# A nanobody against a DMP19 domain

The surface this nanobody covers is mostly helical, with acidic side chains and asparagines set among patches of small nonpolar and aromatic residues. It belongs to the DNA mimic protein DMP19 C-terminal domain-containing protein from Prosthecobacter. Every structure and outcome here is a computed view of the interface, with nothing measured at the bench.

Target sequence: MIPILSIQGLDLEDPYFIFKLADRIAESVNVDDTPESAERLQALPQPWRYIAPLVAYYNEVNNGGHHQYFWNTQGVYRDLVAEGLKYYRAEAFERNYDEALRLYRPDLYDIAQGASYEAYDQASRADRFDQQDRCFYATRPKLTEVLSKEVREGKDGYQ

Starting nanobody: QVQLQESGGGLVQTGGSLRLSCKASGRLSDYKLAAWSRQAPGKQREFVASISRNGRLTYYSGSVKGRFTVSRDNAKETVYLQMNDLKPEDSAVYYCAASPFLFASVKEEDTYYWGRGTQVTVSS

Co-folded model of the target and the binder:
């Protein structure tokens, strides 16, 4: 059964509305950072499929950089985030994320493909994503502000 | 509003272990995310670990991954941080936090309710 998704009841002027929307979507499809939850998000109509993974990406990078994002999510949202940045025209974030994807290696971040704590720790110490993290932190407006603006302007598509 | 009280801090030798507890004054299950952060003197507060309400989503900073384990017991209104293989760099005030949002970050401080903190000191 496809969940009923709507922005009904959200105050679009609330500075936290994008977080509330991301939570609503994530709860409706039971996000758990598995490949199956990525499939459930991908089954949603555009643009609904991108909001939760984009907000999760934003928070993970803010908490510990692209190393943490890839490790904690096991890379399961790589394509959803790339597609979402393009969809919402977050061009500076999209270019930076494309660079991060060139540095991504499943053998460092996806346990099912051979990643280990030892390999991850070594890659983290080498500052593999240092440039991408600094770019992410310096980019204005913030990713959540970009998303908020695009959702407000395109609100009819979120009925 | 939730009030959070950390405990279990103290002095420990390098390589040792500590378990922090964080007791909530209300229903912890009303909060989608529980987290730990830390702050050393002269440094910015940094993310340590977080756990979702149902326990299925756990996240760790790179500096603690493999050494620390976050957990929560909603029936006891408590969040835990098991800290193993402690290093002098882990010395800080550790803060418990709870958020009504599933996706909250320490750089969005207003998305959390914060505890008062407990001191952890790791000696060489």
């Amino acid at each position: 059964m496809i969940p009923i998704l709507s922005i009904q009841g959200l105050d679009l002027e609330d500075p936290y509305f994008i977080f509330k929307l991301a939570d609503r979507i994530a709860e409706s499809v039971n996000v758990d950072d598995t490949p199956e939850s990525a499939e459930r998000l991908q089954a949603l109509p555009q643009p609904w499929r991108y909001i939760a993974p984009l907000v999760a990406y934003y928070n993970e990078v803010n908490n510990g950089g692209h190393h943490q994002y890839f490790w904690n999510t096991q890379g399961v949202y790589r394509d959803l985030v790339a597609e979402g940045l393009k969809y919402y025209r977050a061009e500076a974030f999209e270019r930076n994320y494309d660079e991060a994807l060139r540095l991504y290696r499943p053998d460092l971040y996806d346990i099912a493909q051979g990643a280990s704590y030892e390999a991850y720790d070594q890659a983290s110490r080498a500052d593999r994503f240092d440039q991408q993290d600094r770019c992410f932190y310096a980019t204005r407006p913030k990713l959540t502000e970009v998303l908020s603006k695009e959702v407000r302007e395109g609100k009819d598509g979120y009925q | 509003q939730v009030q959070l009280q950390e405990s279990g801090g103290g002095l420990v030798q390098t390589g040792g272990s500590l378990r922090l507890s964080c007791k909530a004054s209300g229903r912890l299950s009303d909060y989608k995310l529980a987290a730990w952060s830390r702050q050393a003197p002269g440094k910015q507060r940094e993310f340590v670990a977080s756990i979702s309400r149902n326990g299925r989503l756990t996240y760790y900073s790179g500096s603690v991954k493999g050494r620390f384990t976050v957990s929560r017991d909603n029936a006891k209104e408590t969040v835990y941080l098991q800290m193993n293989d402690l290093k002098p760099e882990d010395s800080a005030v550790y803060y418990c936090a709870a958020s009504p949002f599933l996706f909250a970050s320490v750089k969005e401080e207003d998305t959390y309710y914060w505890g008062r903190g407990t001191q952890v000191t790791v000696s060489s």

Numbering runs sequentially along each chain, not by an antibody scheme. The binder's CDR3 supplies much of the interface, supported by CDR1, CDR2 and the framework. Each mutant is built on and compared with the template, the best design so far.

## CDR3 along the target's helices

What is the likely effect of R56K/F103R? Likely a gain in binding. The binder's Phe103 rests against target Ala22, Ala26, Val55 and Ala56, whereas Arg103 lies along Ala56 and Asn59 and forms salt bridges with Asp33 and Glu60. Binder position 56 makes no lasting contact either way, so the charge pairing is a plausible, though unisolated, cause. Both substitutions enter the template.

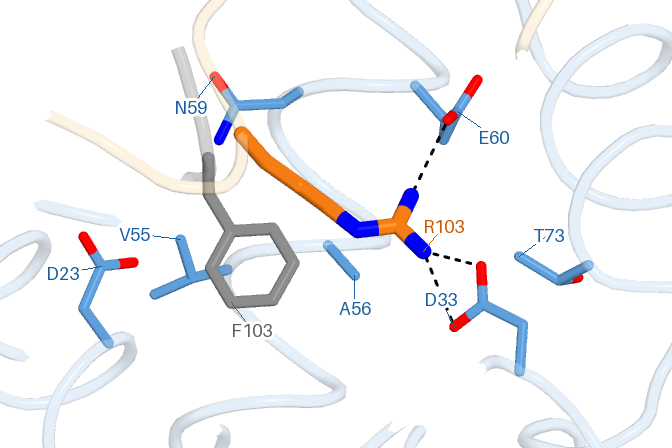
F103R, with the old side chain gray, the new one orange, and target residues including Asp33, Ala56 and Glu60 blue. Dashes in these pictures mark polar contacts in a single prediction; the description keeps to bonds found in a majority of the models.

With S105K/D110N, is the binder predicted to become less sticky? Yes, much less. In the template, Ser105 sits against target Asn59 and makes a backbone hydrogen bond to it, while the binder's Asp110 only grazes target Tyr16. The mutant cannot be placed reliably. Lysine may be too long for the serine's site.

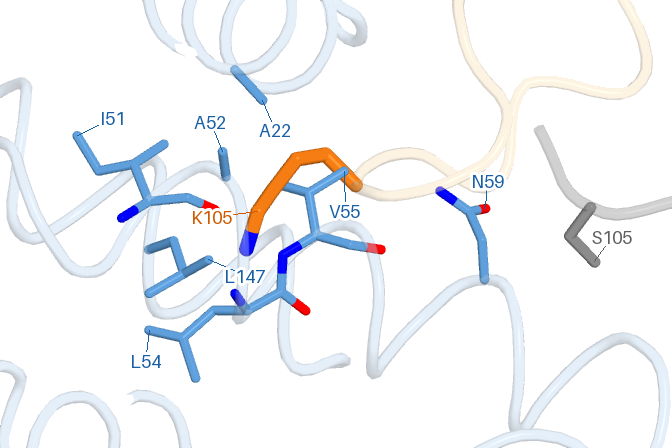
S105K laid onto the template's pose, near target Val55 and Asn59.

Is S105Y worth pursuing for binding? No, it is predicted to bind far worse. This substitution alone leaves the nanobody without a dependable position on the target, which suggests that the snug fit against target Asn59 calls for a small side chain.

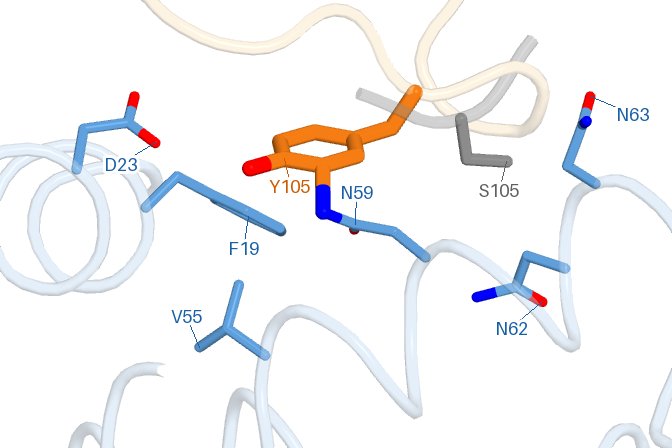
S105Y with target Asn59, Asn62 and Asn63.

Does P100Y/L102Q reduce the predicted affinity? Yes, sharply. The binder's Gln102 keeps the backbone hydrogen bond to target Asp23 but loses leucine's packing against Asp23 and Glu27. Binder position 100 merely brushes Asp23 as either residue. The cost may come from lost packing, or from removing a proline that stiffens the loop.

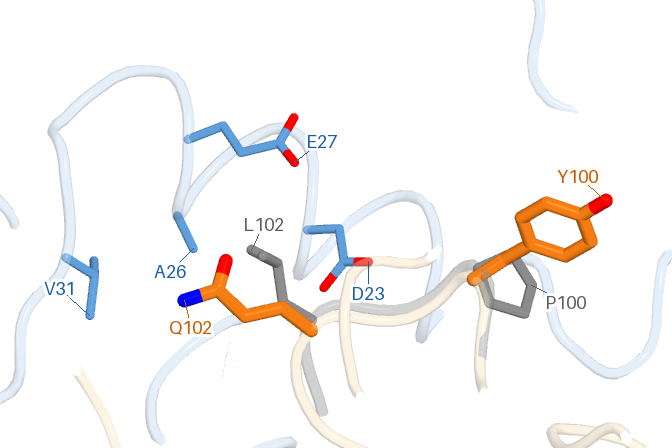
P100Y/L102Q with target Asp23, Ala26, Glu27 and Val31.

What is P100Q/R103G likely to do? A large loss in binding is expected, and no credible complex emerges. Glycine cannot replace the arginine's salt bridges to target Asp33 and Glu60. Adding it while removing proline could also make CDR3 too flexible.

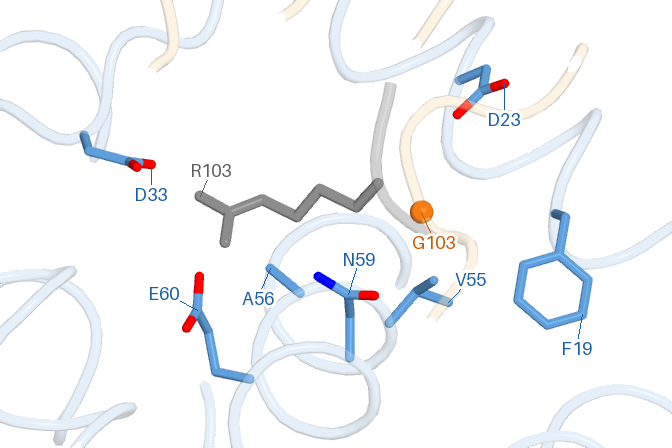
R103G with target Asp33, Ala56, Asn59 and Glu60.

Does A104L/D110S loosen the binder's modelled grip? Yes, greatly. The template's Ala104 makes a backbone hydrogen bond to target Asn63, but the mutant has no trustworthy placement. Leucine may crowd that close approach, although a role for the binder's Asp110 in shaping the loop cannot be excluded.

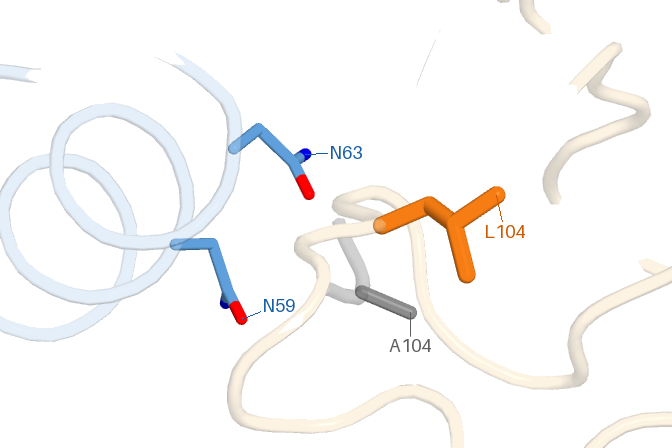
A104L overlaid on the template's pose, beside target Asn59 and Asn63.

Is A104G/S105R worth pursuing? No, its predicted binding is far weaker. The original residues make backbone hydrogen bonds to target Asn63 and Asn59, and the mutant finds no convincing fit. Arginine's bulk is consistent with a size limit at binder position 105, and glycine may loosen the loop too.

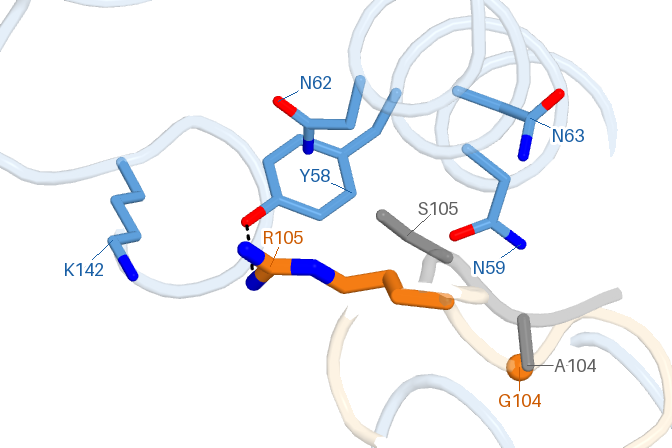
A104G/S105R with target Tyr58, Asn59, Asn62 and Asn63.

Does R103Q/A104E lower the computed affinity? Yes, by a wide margin, leaving the binding geometry uncertain. Glutamine lacks the charge that pairs with target Asp33 and Glu60, while glutamate brings a negative charge toward an already acidic surface. Either could be responsible.

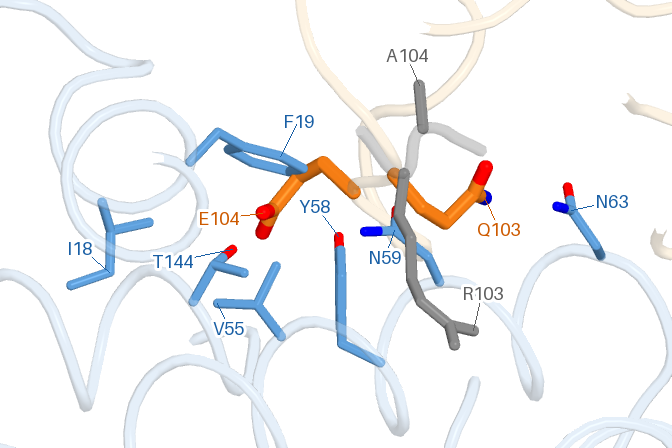
R103Q/A104E placed on the template's pose, with target Tyr58, Asn59 and Asn63.

What is the likely effect of T58I/V106I? Binding is predicted to improve. The binder's Ile106 keeps valine's backbone hydrogen bond to target Asn63, and its position 58 has no stable contact before or after. Elsewhere, binder Leu57, Tyr59 and Ser105 gain packing against target Asp33, Glu60 and Asn62 respectively, while Leu102 leaves target Glu27. The substituted residues' own contacts do not explain the gain. Both substitutions are carried forward.

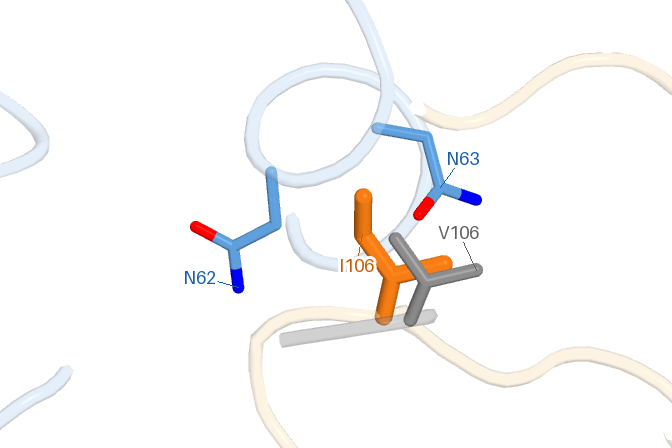
V106I with target Asn62 and Asn63.

## The nonpolar patches and their polar neighbors

With K32Y/F101D, is the binder expected to be less sticky? Yes, far less. The template's Lys32 forms salt bridges with target Asp23 and Glu27, and its Phe101 nestles against target Tyr16, Phe19 and Lys20. The mutant gives up both the positive charge and that ring, which probably explains why it cannot be positioned with confidence.

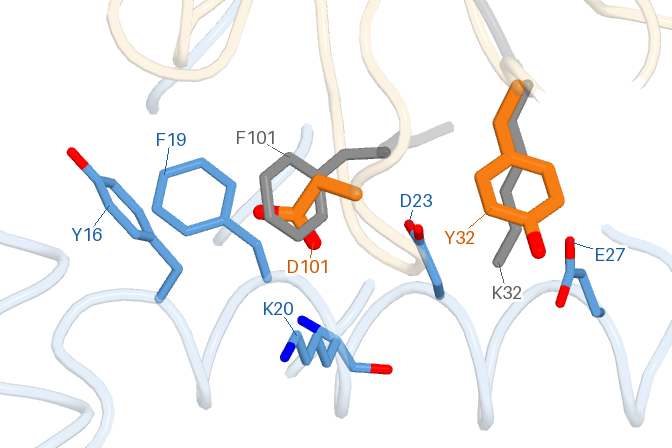
K32Y/F101D laid onto the template's pose, with target Tyr16, Phe19, Asp23 and Glu27.

Is R103W worth pursuing for binding? Yes, it is predicted to bind better. The salt bridge to target Asp33 goes, but tryptophan adds packing against Ala26, Val31 and Ala52 while retaining Ala56 and Asn59, including the backbone hydrogen bond to the latter. Covering this nonpolar patch with a broad ring appears to outweigh the lost charge pair. The binder's Arg53 also gains a salt bridge to target Glu27 and its Lys56 meets target Asp32, though its Lys107 parts from target Tyr137. Trp103 joins the template.

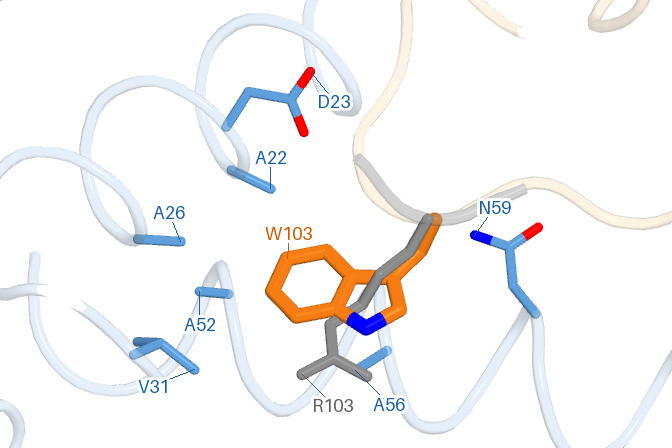
R103W with target Ala26, Val31, Ala52, Ala56 and Asn59.

Does S105R/I106T reduce the predicted affinity? Yes, steeply, and no reliable complex is found. The template's Ser105 now fits against target Asn59 and Asn62, where arginine probably lacks room. The effect of threonine next door cannot be separated out.

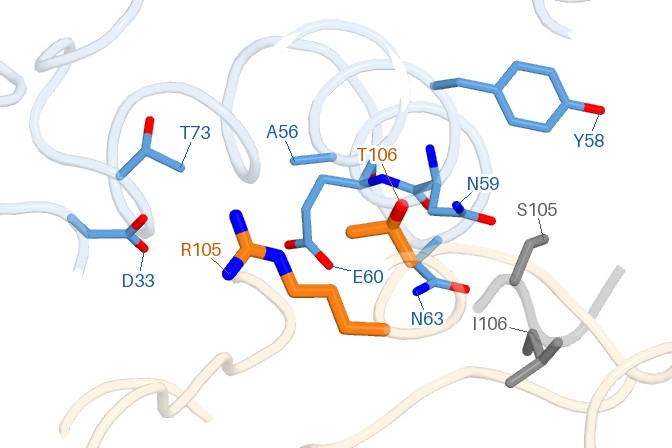
S105R/I106T overlaid on the template's pose, near target Asn59, Glu60 and Asn63.

What is F101E/T111M likely to do? It likely causes a large loss in binding. The binder's Glu101 still touches target Lys20, but abandons Tyr16 and Phe19 and sits near the like charge of Asp23. Hydrogen bonds to target Asn63 and Asn72 also vanish. The binder's Met111 reaches target Phe19 as well as Tyr16, apparently too little to compensate.

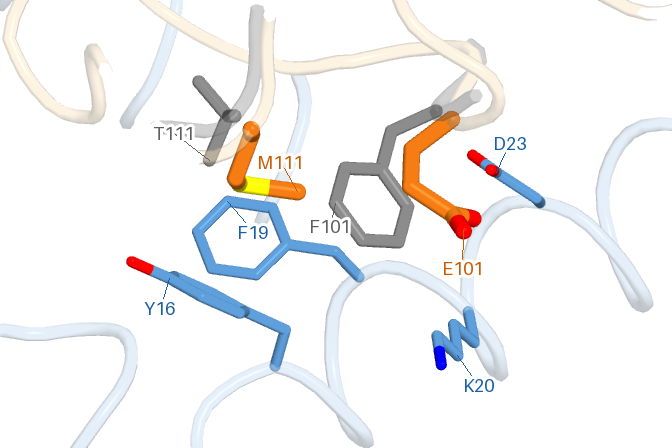
F101E/T111M with target Tyr16, Phe19, Lys20 and Asp23.

## Across CDR2 and CDR3

Does Y59R/T111D make the modelled binder less sticky? Yes, despite attractive new contacts. The binder's Arg59 replaces tyrosine's hydrogen bond to target Asp33 with salt bridges to Asp33 and Glu60, and its Asp111 adds a hydrogen bond to target Tyr16. However, Trp103 shifts from target Val31 toward Ala22, and CDR3 loses backbone hydrogen bonds from Trp103 and Ala104 to target Asn59 and Asn63. The loop's seating may matter more than the added charge pairs.

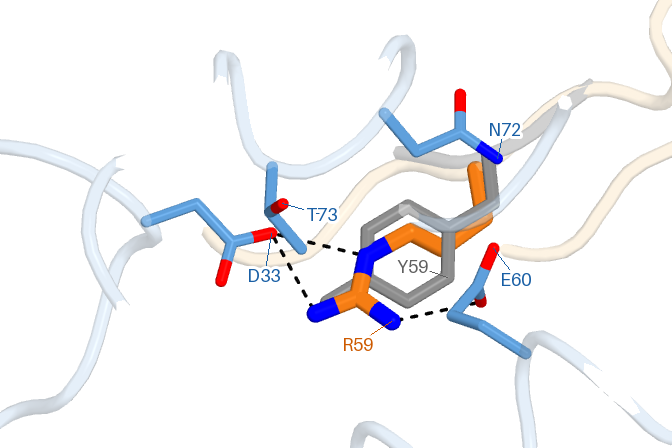
Y59R with target Asp33, Glu60, Asn72 and Thr73.

Is L57F/F101I worth taking further? No, it is expected to bind far worse, and its placement is unresolved. In the template, Leu57 lies against target Asp32 and Asp33, where phenylalanine may fit poorly. Branched isoleucine may also be a poor stand-in for the flat ring against target Tyr16 and Phe19.

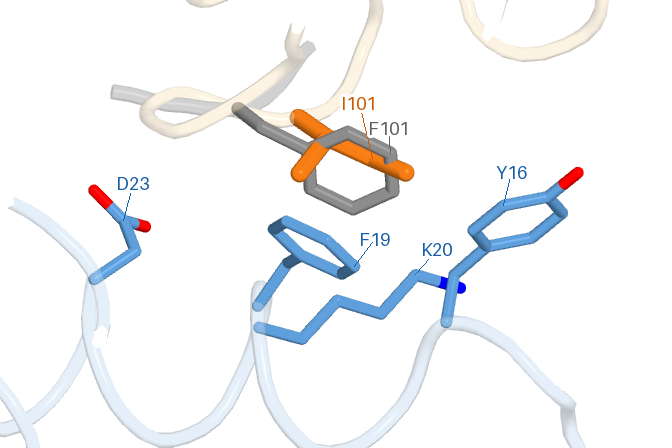
F101I with target Tyr16, Phe19 and Lys20.

Does F101Y/K107R reduce the computed affinity? No, it seems steady. The binder's Tyr101 preserves the ring's contacts with target Tyr16, Phe19 and Lys20. Its Arg107 stays against target Asn62 and adds a hydrogen bond to that residue's backbone. These conservative substitutions bring no clear benefit, so the template is unchanged.

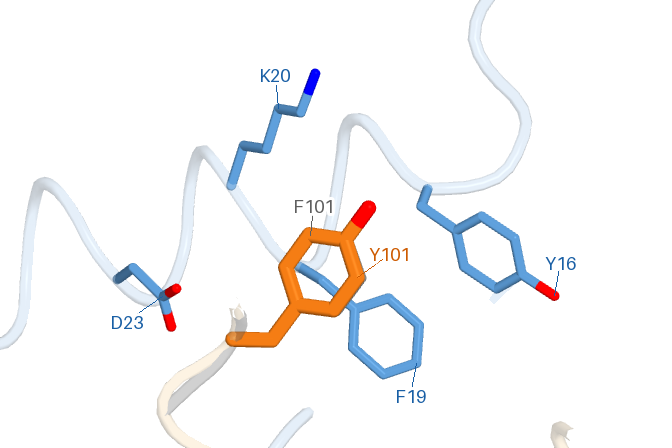
F101Y with target Tyr16, Phe19 and Lys20.

What is the likely effect of L57R/S105L? Likely a severe loss in binding, with no well-defined complex. Arginine looks a reasonable partner for target Asp32 and Asp33, but leucine again puts bulk beside Asn59 and Asn62. That crowding is the likelier cause, given S105Y alone.

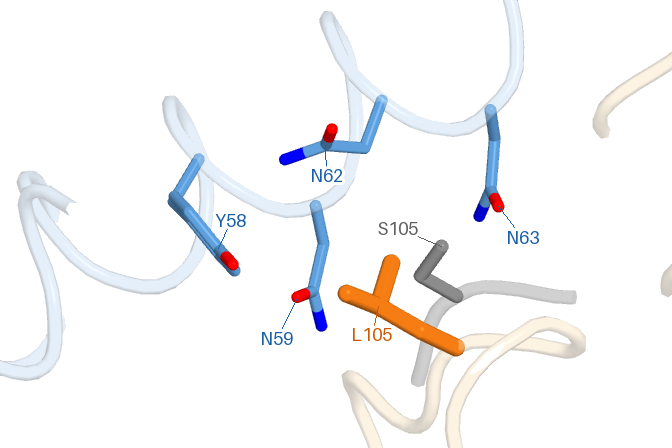
S105L with target Tyr58, Asn59, Asn62 and Asn63.

With W103Y/S105Y, is the binder predicted to be less sticky? Yes, much less. Its Tyr103 gains target Ala22 and Val55 but loses packing against Val31, Ala52 and Asn59. Its Tyr105 is accommodated this time and hydrogen-bonds to target Tyr58, yet binder Ala104 and Glu108 lose their hydrogen bonds to target Asn63 and Tyr58, and Lys107 leaves target Asn62. Making room for the ring seems to displace its neighbors.

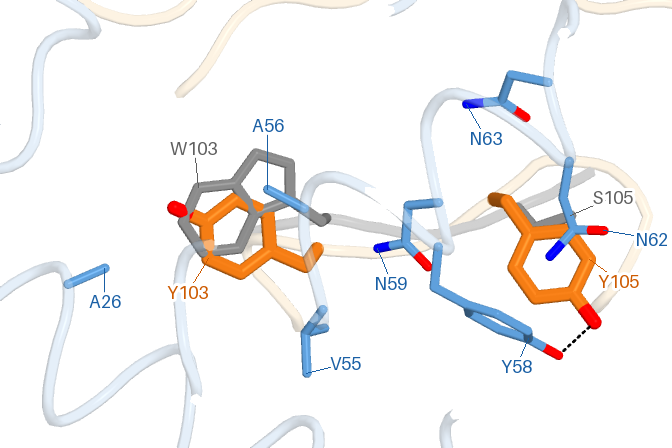
W103Y/S105Y with target Ala26, Val55, Tyr58, Asn59 and Asn62.

## The whole interface

The best design carries R56K/T58I/F103W/V106I. Its interface is modelled with confidence, and it is predicted to bind far better than the starting nanobody.

Final sequence: QVQLQESGGGLVQTGGSLRLSCKASGRLSDYKLAAWSRQAPGKQREFVASISRNGKLIYYSGSVKGRFTVSRDNAKETVYLQMNDLKPEDSAVYYCAASPFLWASIKEEDTYYWGRGTQVTVSS

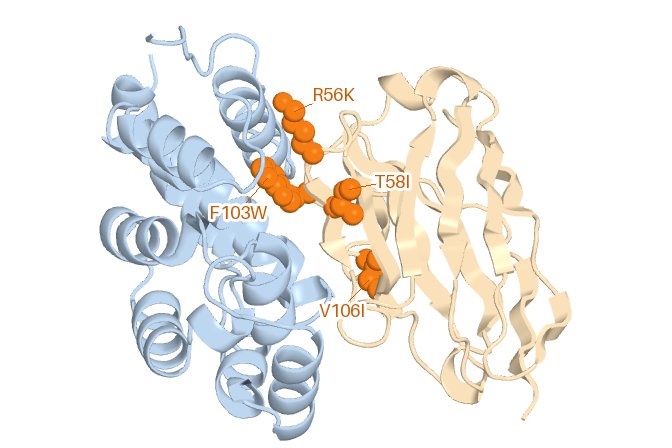
The final complex, with the target pale blue, the binder pale orange and side chains that differ from the start as orange spheres.

The predictions favor a CDR3 held close to the target's helices, with backbone hydrogen bonds from binder positions 102 to 106 to target Asp23, Asn59 and Asn63. The clearest preferences, each supported by a lone substitution, are tryptophan at binder position 103, covering the patch around target Val31 and Ala52, and a small serine at 105.

Paired substitutions suggest, less firmly, that the binder needs an aromatic ring at 101, proline at 100, leucine at 102 and alanine at 104, with isoleucine suiting 106. Around this core, binder Lys32 and Arg53 complement the acidic patch at target Asp23 and Glu27, while binder Leu57 and Tyr59 cover the area around target Asp33. The predictions argue against bulk at binder positions 104 and 105, negative charge at 101 or 104, glycine in the middle of CDR3, and new salt bridges that come at the expense of the loop's backbone hydrogen bonds.